# Shaping a minibinder for a Streptomyces calcium-binding protein

The target is a calcium-binding protein from Streptomyces, possibly a single domain of it: MSATDFVTLKMTHYFDLLDADGDGVLTEEDHILMGQRAAQEFNYATGSSQEQKLVDAYRSAWKKVQLPHADEEGKVRRDSFLTAIRGLFARPELFEEVSGELIDSVMSVADINGDGVIQPDEYAGFILAQSPKMSRTEIEESFLRLDRDGNGVIDKSELEQATVEYFTSSDPEAAGNWLYGRPPTAA

The starting binder has 89 residues: LFFFIVFFIFSIARALKEVEDDEALERFVDELFRSSGIRPSRSQFDYLRSEFRDAIREYRAGGDDSERSRIRLARRVAHPFLREVYVNQ

The site is mostly helical. It includes the target's Phe89, Phe95, Leu102, Ile103 and Val164, with loops around Gly116 and Ser170. All structures and effects described here come from a computational model and, however plausible, remain unverified.

Each variant carries a few swaps in the binder and is compared with the reference, the best design so far.

## The first helix and its surroundings

Binder Val6 rests on target Leu102 and Ile103, while binder Ser35 hydrogen-bonds to the backbone of target Ser169. What do Val6Ile and Ser35Leu do together? They bring a large predicted loss, and the model cannot place the binder reliably. Both add bulk, but neither can be blamed individually.

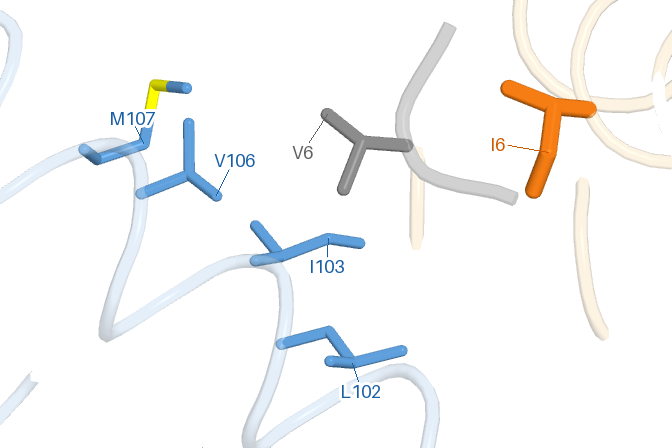
Val6Ile overlaid on the reference pose near target Leu102, Ile103, Val106 and Met107, with the old side chain gray, the new one orange and target residues blue. In every panel, a dashed line is a polar contact in that particular model; the text goes by what most predictions agree on, which may be fewer bonds.

Binder Ser36 only grazes target residues 168 to 170. Binder Glu67 lies against target Asp115 and hydrogen-bonds to the Gly116 backbone. How does Ser36Ala with Glu67Arg fare? It is predicted to be very harmful, leaving the binding mode uncertain. Reversing a charge beside this loop is the more drastic change, though its effect is not isolated.

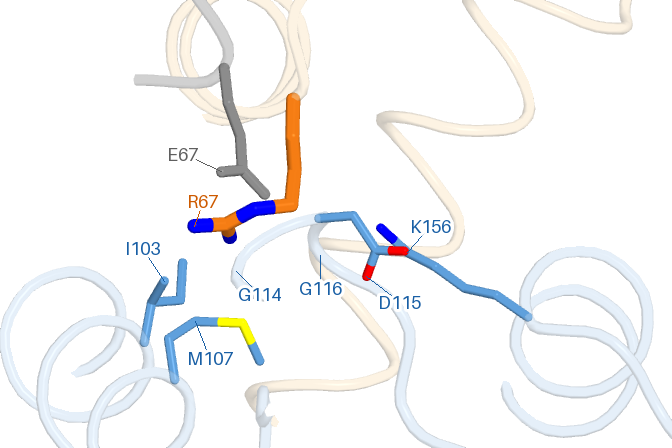
Glu67Arg with target Met107, Gly114, Asp115 and Gly116.

What about Phe2His, Phe81Leu and Val87Gly? The old residues touch, respectively, target Tyr58 and Leu102; Thr168; and Arg86, Phe89 and Ala90. This variant is a far poorer predicted binder, with no dependable placement. Each swap removes nonpolar surface, which may weaken several patches at once.

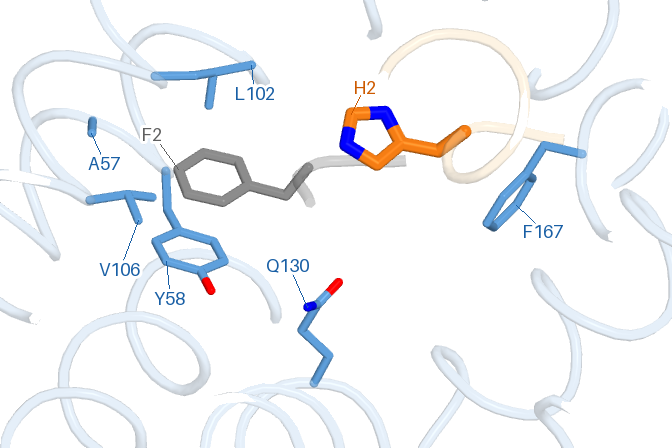
Phe2His overlaid on the reference pose near target Tyr58, Leu102 and Val106.

Binder Phe10 covers target Ile103, Met107 and Gly116. What happens when Phe10Thr joins Ser35Tyr, at the serine bonded to target Ser169? The pair is predicted to diminish binding sharply, and no convincing complex emerges. Threonine is probably too short to cover the ring's patch, although the tyrosine may also contribute.

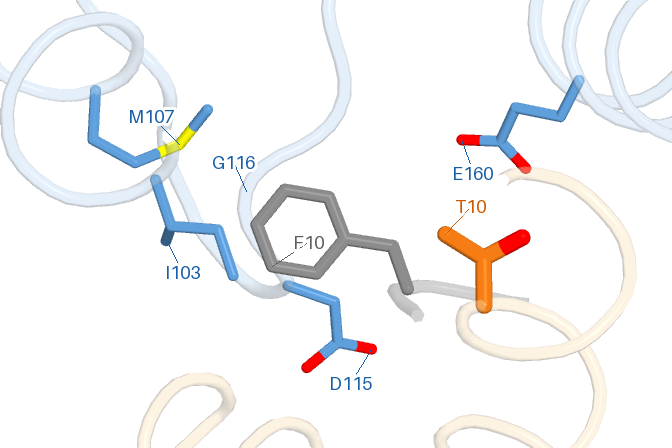
Phe10Thr overlaid on the reference pose near target Ile103, Met107 and Gly116.

## The rim near target Thr168 and the binder's tail

Binder Ser11 has no lasting target contact, Ser36 brushes the stretch around target Ser170, and Gln89 touches and hydrogen-bonds to target Thr4. Where do Ser11Met, Ser36Ala and Gln89Asn lead? To a predicted gain, making this variant the reference. The new methionine reaches target Val164, Ala36 bonds through its backbone to target Ser170, and Asn89 keeps the hold on Thr4. Binder Phe3 and Phe7 give up some packing. Added nonpolar contact and a closer rim plausibly outweigh that, but the swaps share the credit.

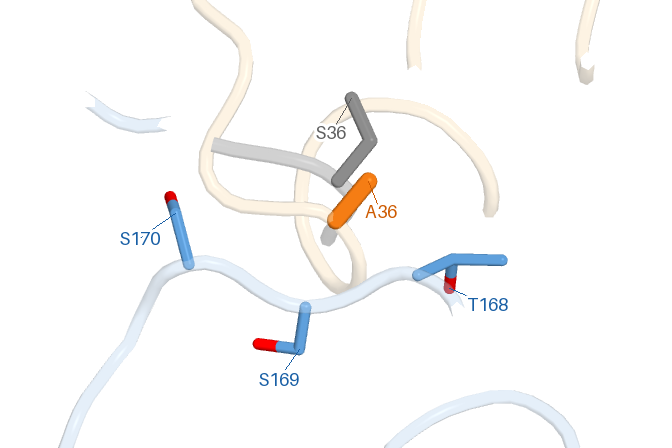
Ser36Ala with target Thr168, Ser169 and Ser170.

Binder Phe81 and Val85 both touch target Thr168, and Val85 also meets target Val7. What follows from Phe81Leu and Val85Ile? The pair is predicted to be harmful. Leu81 loses steady contact, Ile85 retains only Thr168, and binder Tyr86 leaves target Met11. This corner seems sensitive to shape even when the side chains stay hydrophobic.

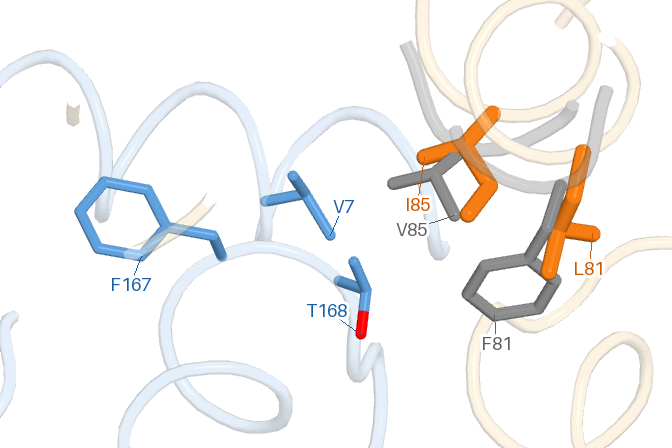
Val85Ile and Phe81Leu with target Val7, Phe167 and Thr168.

## The binder's tip and the polar contacts

Binder Leu1 nestles against target Tyr14, Ile85 and Phe167. Binder Arg75 forms a salt bridge with target Glu96 and a hydrogen bond with Ser99. Binder His79 touches target Phe89, Pro92 and Phe95 and bonds to the Phe89 backbone. How does the interface take Leu1Tyr, Arg75Ser and His79Met? The predicted loss is large, and the binder's position becomes doubtful. Serine cannot form the salt bridge, nor methionine donate histidine's hydrogen bond, so either could matter.

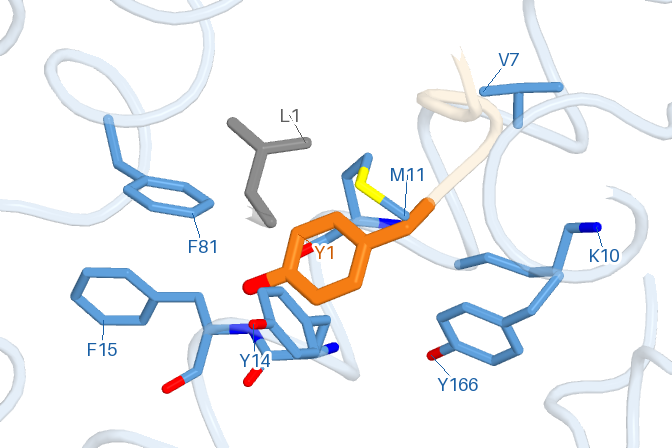
Leu1Tyr overlaid on the reference pose near target Val7, Met11 and Tyr14.

With Arg75 left in place, what do Leu1Arg and His79Ile do at those same two patches? They are predicted to diminish binding greatly, again without a trustworthy complex. A charge in leucine's hydrophobic niche may be costly, and isoleucine also lacks histidine's hydrogen-bond donor.

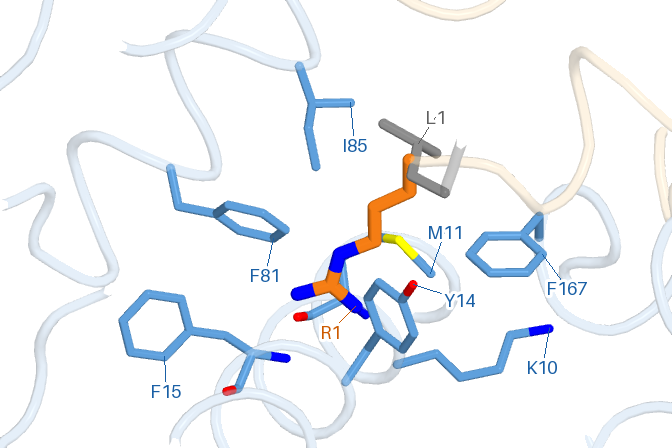
Leu1Arg overlaid on the reference pose near target Tyr14, Ile85 and Phe167.

Binder Arg14 and Arg68 form salt bridges with target Glu160 and Asp104, respectively. What is the effect of Arg14Glu with Arg68Lys? The variant is a much poorer predicted binder that the model cannot dock with confidence. Lysine keeps its charge, whereas Glu14 would face another acid, making repulsion a reasonable suspect.

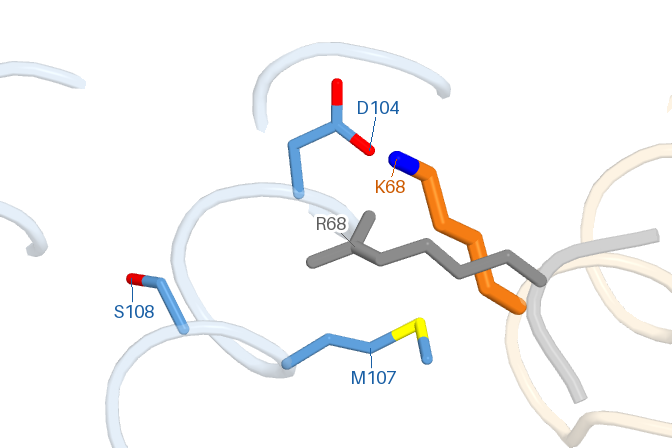
Arg68Lys overlaid on the reference pose near target Asp104, Met107 and Ser108.

Binder Phe2 now lies among target His31, Tyr58, Ala61 and Leu102. How does Phe2Thr fare alongside Arg14Tyr, at the partner of target Glu160? The combination is predicted to be very harmful, and its placement is unresolved. It probably suffers from losing both a well-surrounded ring and a charge pair.

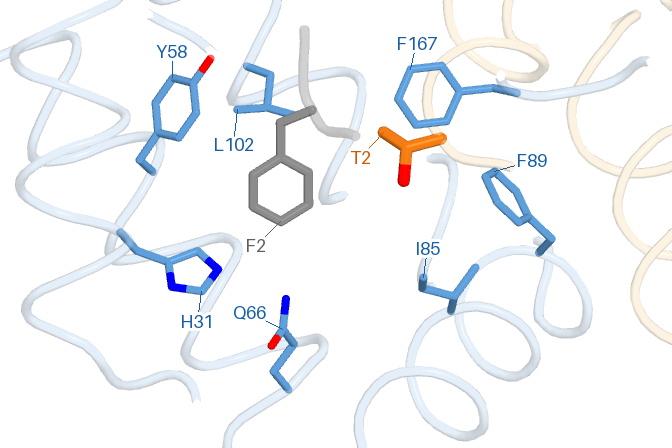
Phe2Thr overlaid on the reference pose near target His31, Tyr58 and Leu102.

Next come Ser35Asn, Arg75Lys and Leu82Ile. The old residues engage target Ser169; Glu96, Ser99 and Ile103; and Phe89 and Phe95, respectively. Does keeping each residue's chemical class keep the interface? The result is a large predicted loss with no reliable binding mode. Lysine offers fewer hydrogen bonds than arginine and isoleucine branches closer to the backbone, so exact geometry may matter.

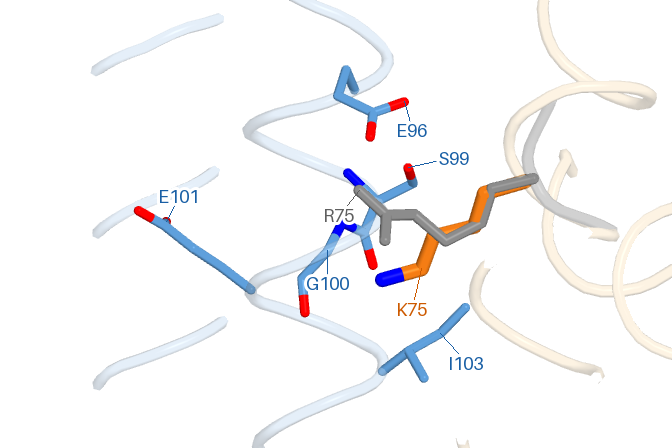
Arg75Lys overlaid on the reference pose near target Glu96, Ser99 and Ile103.

## Side-chain packing along the helices

Binder Phe4 spans target Thr163, Val164, Phe167 and Thr168, while binder Phe10 meets target Ile103 and Ile112. What comes of Phe4Ser and Phe10Ile? Predicted binding falls steeply. Neither replacement holds a steady target contact, and binder Phe81 leaves target Thr168. These positions appear to need the reach of a large ring.

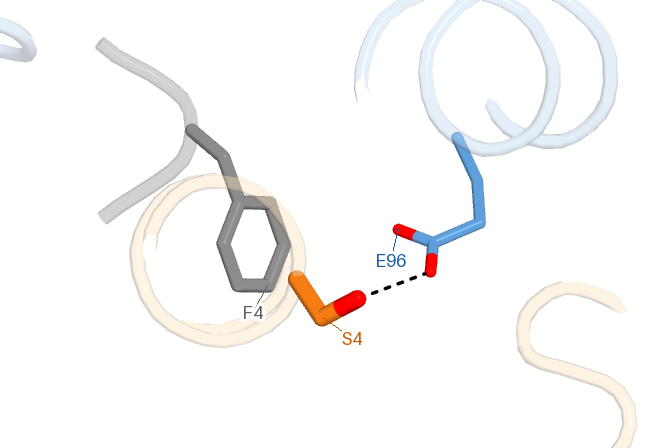
Phe4Ser, with the old binder overlaid on the new pose, near target Glu96.

Binder Ala36 bonds to target Ser170. Binder Tyr86 sits among target Val7, Met11, Ile85 and Phe89 and hydrogen-bonds to the Phe167 backbone. How do Ala36Tyr and Tyr86Met compare? They make a poorer predicted binder. Tyr36 finds target Val164 and Ser169 but loses Ser170. Met86 touches target Phe89 and Thr168 and bonds through backbone to Arg86, yet drops tyrosine's other partners. The new contacts apparently do not repay the lost ones.

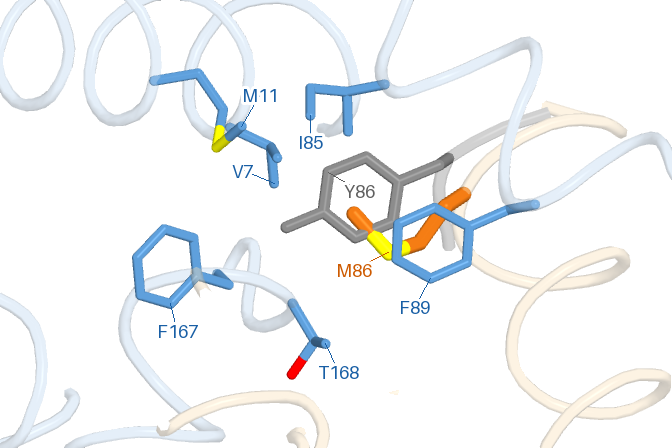
Tyr86Met with target Val7, Met11, Ile85, Phe89, Phe167 and Thr168.

Binder Ile5 leans on target Phe89 and Phe95, Glu67 now hydrogen-bonds to target Asn113, and Phe81 touches target Thr168. What do Ile5Ser, Glu67Asp and Phe81Tyr bring? A large predicted loss. All three replacements only skim the target. Serine likely leaves the two rings poorly covered, and the shorter aspartate may struggle to reach the loop.

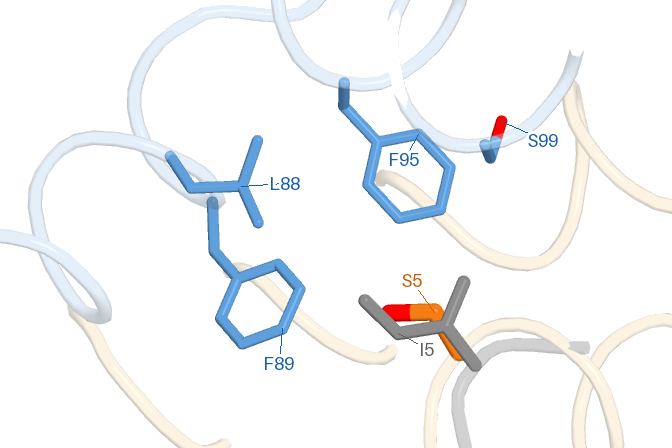
Ile5Ser with target Leu88, Phe89, Phe95 and Ser99.

Binder Phe7 contacts target Phe126 and Thr163, and binder Leu82 contacts target Phe89 and Phe95. What happens with Phe7Gly and Leu82Tyr? The pair is predicted to be very harmful. Tyr82 keeps both partners and adds target Thr168, but Gly7 hardly reaches the target. Glycine probably leaves a cavity and may destabilize the helix.

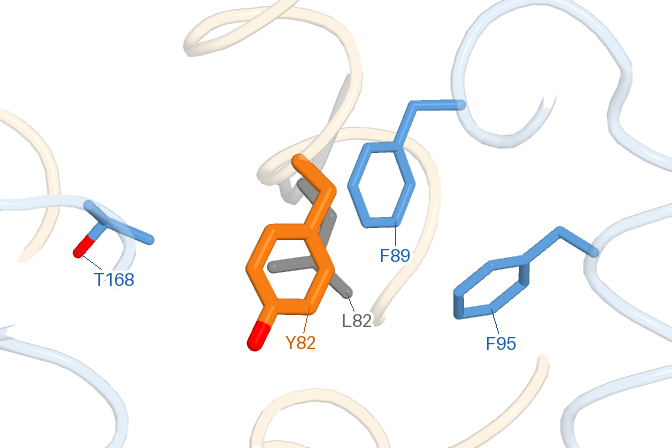
Leu82Tyr with target Phe89, Phe95 and Thr168.

Binder Ser35 still bonds to target Ser169, and binder Ile71 rests on target Ile103 and Met107. What do Ser35Leu and Ile71Leu do? They are predicted to boost binding, and the variant becomes the reference. Leu35 trades the hydrogen bond for packing against target Gln161, Val164 and Glu165, while Leu71 keeps only Met107. The added packing may explain the gain. Ser35Leu fared badly alongside Val6Ile in the starting design, so the accompanying swap or the background evidently matters.

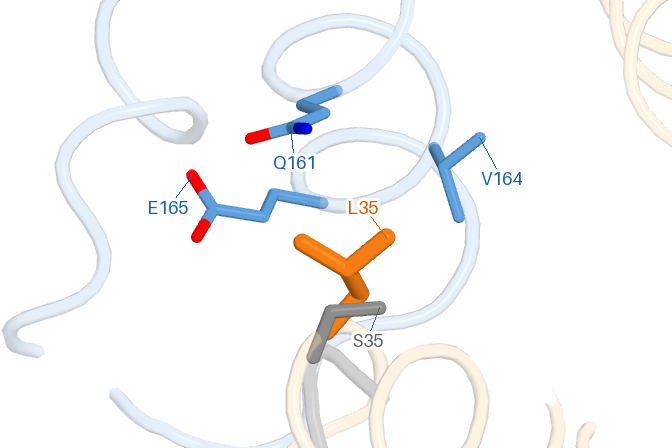
Ser35Leu with target Gln161, Val164 and Glu165.

## The whole interface

The best design carries Ser11Met, Ser35Leu, Ser36Ala, Ile71Leu and Gln89Asn. It is a far better predicted binder than the start, with a confidently modelled interface: LFFFIVFFIFMIARALKEVEDDEALERFVDELFRLAGIRPSRSQFDYLRSEFRDAIREYRAGGDDSERSRLRLARRVAHPFLREVYVNN

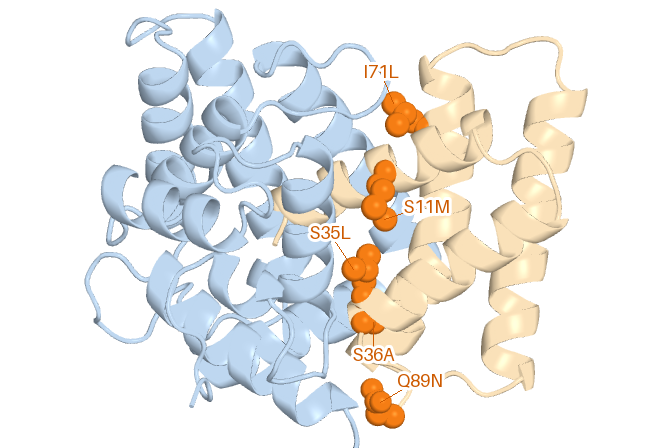
The final complex, with the target pale blue, the binder pale orange and side chains that differ from the start as orange spheres.

Since swaps always come in groups, lessons about single positions are inferences. The predictions favor a hydrophobic first helix, with phenylalanines at binder positions 2, 4, 7 and 10. Binder Ile5 and Leu82 cover target Phe89 and Phe95, Leu1 and Tyr86 meet target Ile85 and Phe167, and Leu71 sits on target Met107. At the rim, the favored arrangement has binder Met11 and Leu35 against target Val164 and a small Ala36 beside target Ser170.

Around this core, the predictions favor binder Arg14 and Arg75 opposite target Glu160 and Glu96, and His79 bonded to the target's Phe89 backbone. They weigh against shrinking the rings, putting polar groups on hydrophobic patches, reversing charges, and assuming that a similar side chain will fit the same space.